# Mutating a minibinder against biotin carboxyl carrier protein

The target is the biotin carboxyl carrier protein of a bacterial acetyl-CoA carboxylase.

Target sequence: MAERVLIARVRDDAANPGTLLVTAPRVGVAEGIPRPGLFLNPFARLTAFRILGVRHALRLPRDVQGRVVEACIPDAHTPVDYGAPLLRIDPRGGAGETAGPDGASAEGGASEQAGSGLIRVAATSEGIFYRRATPDAPPFVEVGSSVSAGVVLGLIEVMKCFNQITYGGPGLPERGEVVKILAADAAEVQFGEELFWVKPTA

Starting minibinder: QNYEDEADLFKKEYKGKTYYGFYYEGEIEVFTEKEMKKLNNYIGEVDFKELTEEEKEVKKKFKELVKEKYENQ

Structure prediction before any mutation:
């Protein structure tokens, strides 16, 4: 059967020449947004978008692509009005990798921890969290595993698509050690739910 | 009927491969499973070049699915 899709509206950002502003096509609830640094193809999936409880995939229109330079809403369930800014993209920022591993997959929602030194890796979407690539495979990581930029930590399945959760991000230590795994294999997770704690090792 | 901001994403197995048909503005774009992962997982650039012969065949199958959906209403 068909998946319900909404197409985001896109316009030139007069305040930032050369940048495109991606806006909400309807009143609804956005369930996150791609992080800065990610490359978006035409028709790229931006977020789950709910209208009166009915879930849609919000996608870019035809002939629009670029690298995310700003998220205009938080990585959380956010009510938005028609025309609300969602993100800004730079169409000149192709998929070529100069900003780290963002072109390969989302950076697992990793964020710096103020003052603690631990790195929290959070779910970048709702879905089913997997610790392994297939039922026959070993887990990507376990408590005590060493990780470096780009290492896959897990997957989140959304609409039969598997989103990789990788270690990495601006300002993060080059290497770390997994110290805790907070979500169970095959468990449902929500956007922003903590999945891993990583301590810096280099 | 269809609103201008609405689209549909169909999935179909054909000759042992998974294909996706994206129906938007009266047109169908065909994606392989690898290409759809690039759209959903931000893992590289998709080349929107001409369809292969197999993709043209699958596009016809997607046209049938679109017709079934909108003619059964």
């Amino acid at each position: 059967m068909a998946e319900r899709v909404l197409i985001a509206r896109v316009r030139d950002d007069a305040a930032n020449p050369g940048t495109l502003l991606v806006t909400a096509p309807r009143v609804g609830v956005a369930e996150g947004i791609p992080r800065p640094g990610l490359f978006l193809n035409p028709f790229a999936r931006l977020t789950a978008f709910r209208i009166l409880g009915v879930r849609h995939a919000l996608r870019l229109p035809r002939d629009v692509q670029g690298r995310v330079v700003e998220a205009c809403i938080p990585d959380a369930h956010t009510p938005v009005d028609y025309g609300a800014p969602l993100l800004r993209i730079d169409p000149r920022g192709g998929a070529g990798e100069t900003a780290g591993p963002d072109g390969a997959s989302a950076e697992g929602g990793a964020s710096e921890q103020a003052g603690s030194g631990l790195i929290r890796v959070a779910a970048t979407s709702e879905g089913i969290f997997y610790r392994r690539a297939t039922p026959d495979a070993p887990p990507f990581v376990e408590v005590g595993s060493s990780v470096s930029a780009g290492v896959v930590l897990g997957l989140i399945e959304v609409m039969k698509c598997f989103n990789q959760i990788t270690y990495g991000g601006p300002g993060l230590p080059e290497r770390g050690e997994v110290v805790k795994i907070l979500a169970a294999d095959a468990a449902e997770v929500q956007f922003g739910e903590e999945l891993f704690w990583v301590k810096p090792t280099a | 009927q269809n609103y201008e901001d609405e689209a549909d994403l169909f999935k179909k197995e054909y000759k042992g491969k998974t294909y996706y048909g994206f129906y938007y503005e009266g047109e169908i774009e065909v994606f392989t499973e690898k290409e759809m992962k690039k759209l959903n997982n931000y893992i590289g650039e998709v080349d929107f070049k001409e369809l292969t012969e197999e993709e043209k065949e699958v596009k016809k199958k997607f046209k049938e699915l679109v017709k079934e959906k909108y003619e059964n209403q």

Every structure and every effect on binding here is a computational prediction, not a measurement.

## Trial 1: D8S/F10Y/E29L

If the binder takes on D8S/F10Y/E29L, its engagement with the target is predicted to be severely impaired. In the starting design, D8 grazes target E3 and V5, F10 rests against target A2, and E29 lies on target F43 while forming a salt bridge with R62. Leucine cannot keep that bridge, which is one possible cause, but the variant has no reliable pose and the three mutations cannot be separated.

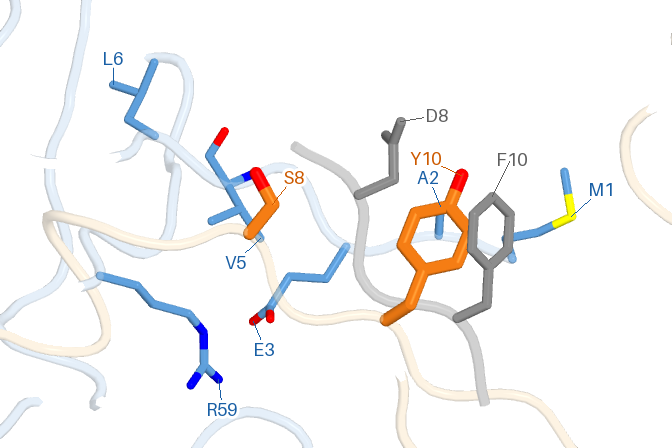
F10Y and D8S overlaid on the earlier pose near target A2, E3 and V5, with old side chains gray, new ones orange and target residues blue. Dashes in these pictures mark polar contacts in a single prediction; the description keeps to bonds found in a majority of the models.

## Trial 2: F48K

With F48K, the binder is predicted to bind more tightly than the starting design. The loop phenylalanine sits against target P42 and F43, whereas the lysine makes no lasting contact. Meanwhile, binder Y24 gains contact with target F43. Perhaps removing one ring lets another settle there, and lysine is well suited to facing solvent. F48K is carried forward.

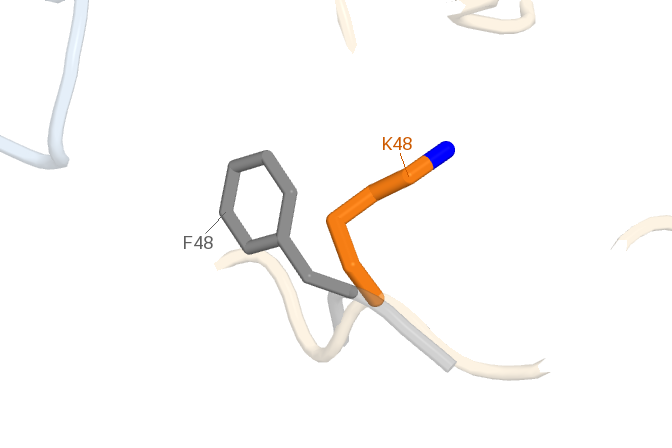
F48K, with the old binder overlaid on the new pose and no target residue near enough to draw.

## Trial 3: E4P/E6V/E29D

Adding E4P/E6V/E29D improves predicted binding again. Loop residue E4 trades a salt bridge with target R9 for a proline that brushes I7. On the first strand, E6 trades its bridge with target R26 for a valine that leans on R4. On the third strand, the shorter D29 keeps target F43 and the R62 bridge, and now also nestles against R62.

Binder Y24 gains packing against target P61 and R62, and binder E27 gains a backbone hydrogen bond to R62. Binder A7, F22 and E25 lose their respective packing or charge contacts with target V5, I7 and R62. A snugger fit around R62 may outweigh the losses, though no single mutation can take the credit. All three are kept in the best design so far.

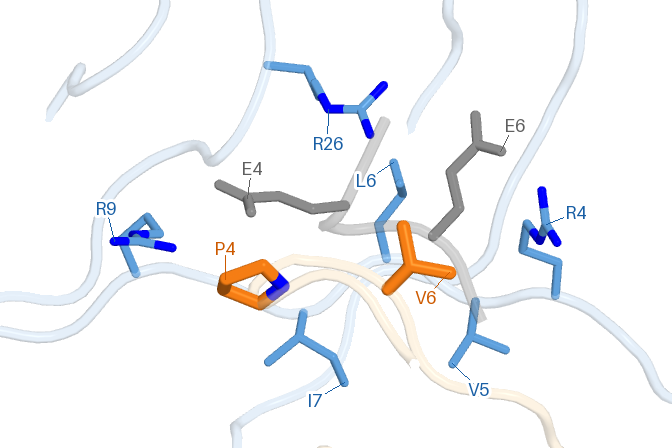
E6V and E4P beside target R4, I7, R9 and R26.

## Trial 4: F22L/D29S/F31H

F22L/D29S/F31H brings a large predicted loss of affinity, with no dependable pose. All three original strand residues touch target F43, while F22 also meets target R59 and D29 pairs with R62. Shrinking one ring, making another polar and removing the charge could together dismantle this patch.

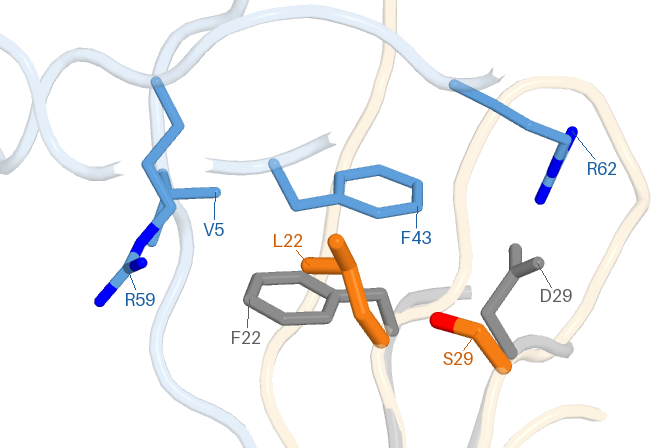
F22L and D29S overlaid on the earlier pose near target V5, F43, R59 and R62.

## Trial 5: L9A/F31Q/K48Q

The predicted outcome for L9A/F31Q/K48Q, against the best design so far, is a heavy loss. Binder L9 makes a backbone hydrogen bond with target E3, F31 lies against target F43, and K48 has no regular partner. Replacing the F31 ring with a polar amide is a plausible cause, but the variant cannot be placed confidently enough to tell.

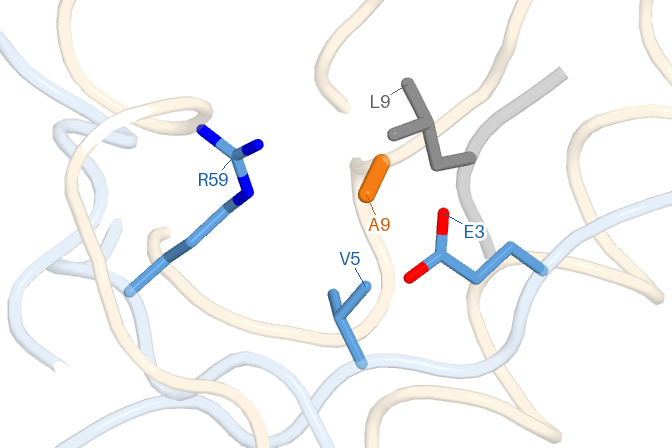
L9A overlaid on the earlier pose near target E3, V5 and R59.

## Trial 6: L9W/E27R/K48R

The L9W/E27R/K48R variant shows sharply reduced predicted binding and no convincing pose. Binder E27 lies against target R62 and hydrogen-bonds to it through the backbone, so an arginine here would bring like charges together. Tryptophan might also crowd the strand pairing between position 9 and target E3, while K48R keeps the charge at a site without stable contacts. The individual effects remain unknown.

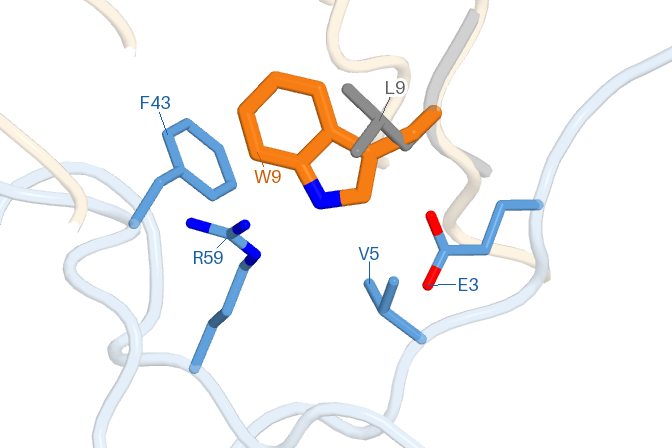
L9W overlaid on the earlier pose near target E3, V5, F43 and R59.

## Trial 7: Y3N/Y42N/E45P

If the binder takes on Y3N/Y42N/E45P, its engagement will likely be preserved. Loop residue Y42 spreads across target P34, L38, L40 and R45 and hydrogen-bonds to the R45 backbone, whereas N42 keeps only L40. P45 retains the glutamate's contact with target F39 and adds A95. Position 3 goes from no consistent contact to skimming target R26, and binder L39 loses target F43. Much of the tyrosine's packing seems dispensable here, but with no gain, the mutations are not kept.

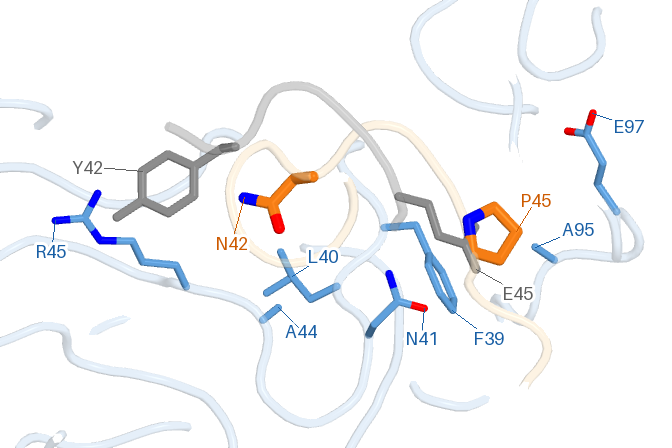
Y42N and E45P near target F39, L40, R45 and A95.

## Trial 8: E25M

With E25M, the binder is predicted to bind about as tightly. Both side chains only graze target R62 from this loop, and elsewhere binder D5 loses its packing on target P25. The glutamate's salt bridge disappeared in trial 3, which may explain why its charge is expendable. E25 stays.

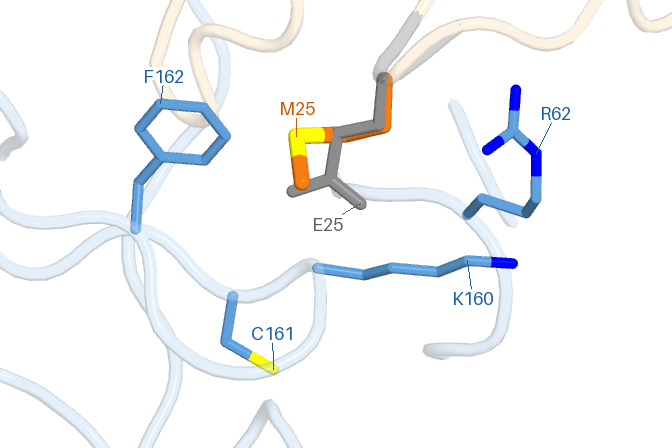
E25M, with the old binder overlaid on the new pose, near target R62, K160, C161 and F162.

## Trial 9: M36Q

With M36Q in place, the binder is expected to bind far worse, and no trustworthy pose emerges. M36, on the first helix, has only marginal contact with target R59, so the contacts do not explain the drop. Its hydrophobic side chain may support the binder's own fold.

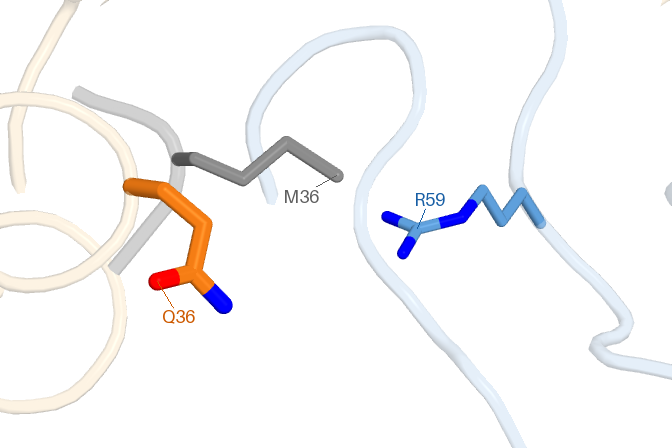
M36Q overlaid on the earlier pose near target R59.

## Trial 10: Y42N

Y42N alone makes little difference to predicted affinity. Asparagine gives up packing against target P34, L38 and R45, but holds on to L40 and the hydrogen bond to the R45 backbone. Binder E45 also picks up target A95. As trial 7 suggests, a small polar side chain can stand in for the ring. The best design so far keeps Y42.

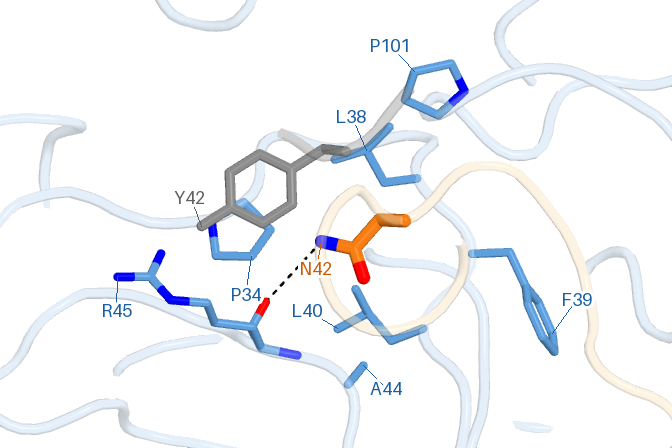
Y42N among target P34, L38, L40 and R45.

## Trial 11: I28V/Y42G/E45Y

For I28V/Y42G/E45Y, the predicted outcome is a loss. Position 28 still just brushes target R62 and position 45 still meets target F39, but G42 keeps none of the tyrosine's contacts. The pose moves: binder A7 regains target V5, while V6, L9 and F10 lose their links to target R4, E3 and A2. Glycine may remove the foothold that asparagine retains, though the other mutations could contribute.

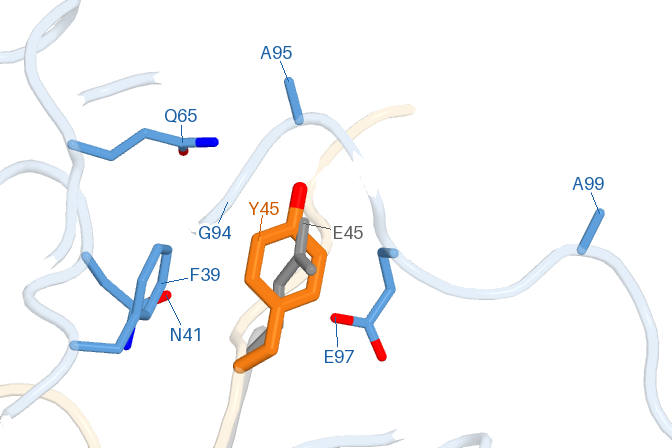
E45Y near target F39, N41 and A95.

## Trial 12: K38E

The K38E variant shows greatly reduced binding in the prediction. This helix position makes only glancing contact with target N41 before and after, yet the binder shifts and its V6 leaves target R4. The local contacts offer little explanation, although the charge reversal could disturb the helix or longer-range electrostatics.

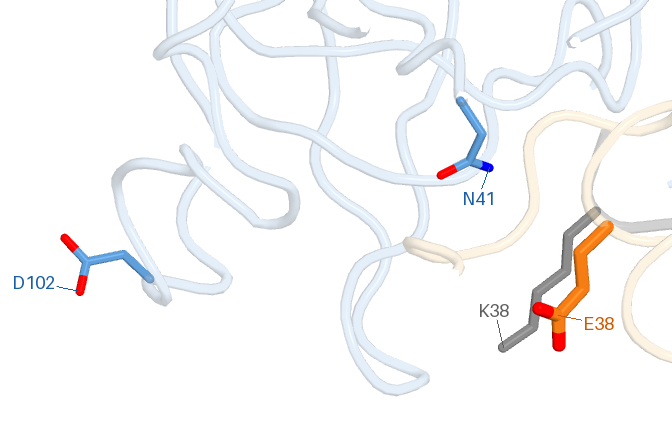
K38E near target N41 and D102.

## Trial 13: D8N

If the binder takes on D8N, its engagement will likely be badly impaired. D8 lightly touches target A2, E3 and R4, while N8 has no persistent contact. As the pose changes, binder V6 loses target R4 and binder Y24 loses its packing on target P61 and R62. The two side chains are nearly the same size, so the negative charge may help position this strand, even without a salt bridge.

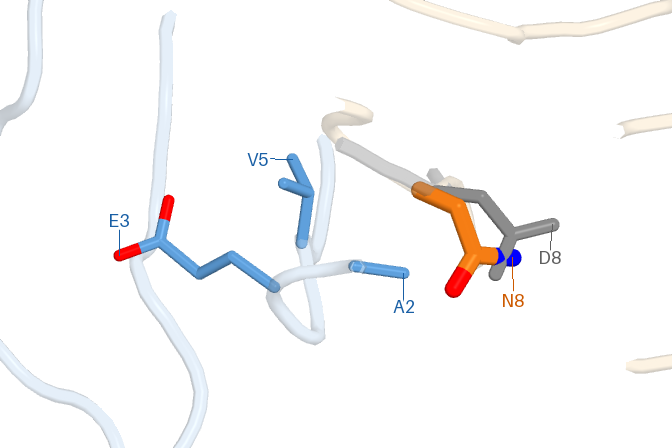
D8N, with the old binder overlaid on the new pose, near target A2, E3 and V5.

## Trial 14: L9A/Y24Q/E45P

With L9A/Y24Q/E45P, the binder is predicted to bind much less tightly. Q24 still touches and hydrogen-bonds to target R62, but lacks the tyrosine's reach to I7, F43 and P61. A9 rests on target V5 and no longer makes the backbone bond with E3, while P45 stays on target F39.

In the displaced pose, binder D5 loses its backbone bond with target I7 and its packing on P25, and binder V6 loses target R4. Since E45P is tolerated in trial 7, L9A and Y24Q are the likelier causes.

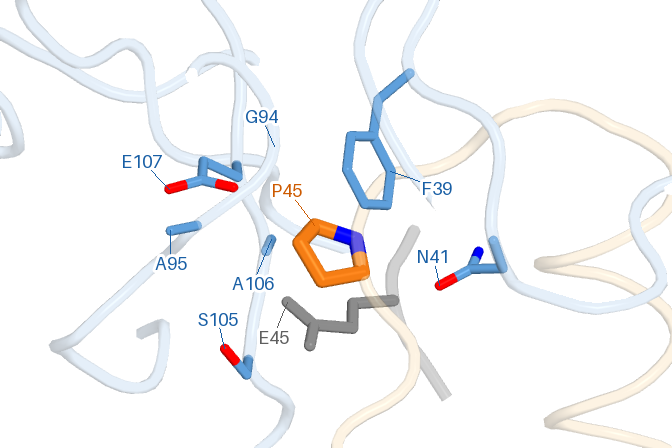
E45P near target F39, N41 and A95.

## Trial 15: L39M

With L39M in place, the binder is expected to bind about the same. Methionine reproduces this helix residue's packing against target N41 and F43 and its backbone hydrogen bond with R45. Either flexible hydrophobic side chain seems to fit, and L39 stays.

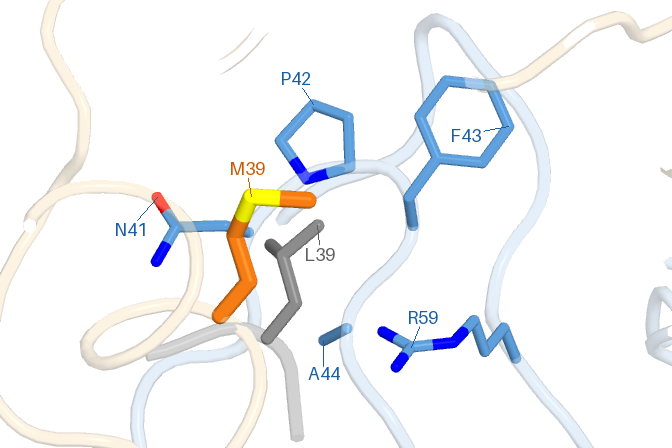
L39M beside target N41, P42 and F43.

## The resulting design

The best design overall is the one from trial 3, carrying E4P/E6V/E29D/F48K. Its interface is modelled with confidence, and it is predicted to bind far better than the starting design.

Final sequence: QNYPDVADLFKKEYKGKTYYGFYYEGEIDVFTEKEMKKLNNYIGEVDKKELTEEEKEVKKKFKELVKEKYENQ

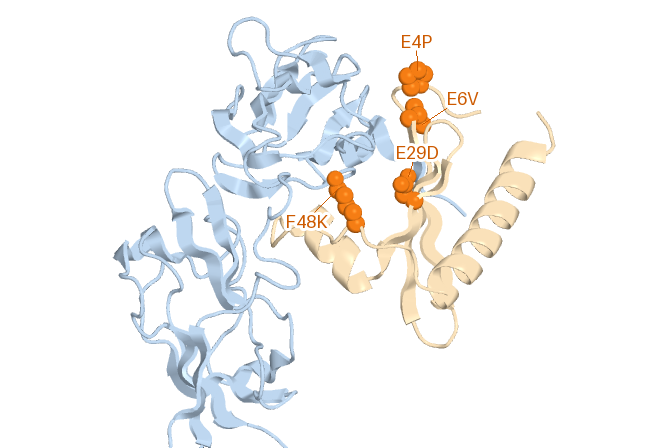
The final complex, with the target pale blue, the binder pale orange and the side chains that differ from the start shown as orange spheres.

## What this target wants

The predictions favor a binder that pairs backbone to backbone with the target's N-terminal strand, using binder D5, A7 and L9 against target I7, V5 and E3. D5 also forms a salt bridge with target R26, and the better-performing designs have P4 and V6 alongside it.

They also favor aromatic residues at binder positions 22, 24 and 31 around target F43, with Y24 and the acidic E27 and D29 gathered at target R62. These preferences come from combined mutations, so they are firmer for the patch than for any one residue. At nearby position 48, lysine is favored over another phenylalanine.

The binder's first helix and following loop hold target N41 and R45, largely through backbone hydrogen bonds. Leucine or methionine suits position 39, and tyrosine or asparagine suits position 42, where glycine is suspect. Peripheral position 25 accepts glutamate or methionine.

Above all, the predictions discourage stripping the patch around target F43 and R62, and assuming that a lightly touching residue is free to change. Binder D8, M36 and K38 hardly meet the target, yet D8N, M36Q and K38E each cause a large predicted loss on their own.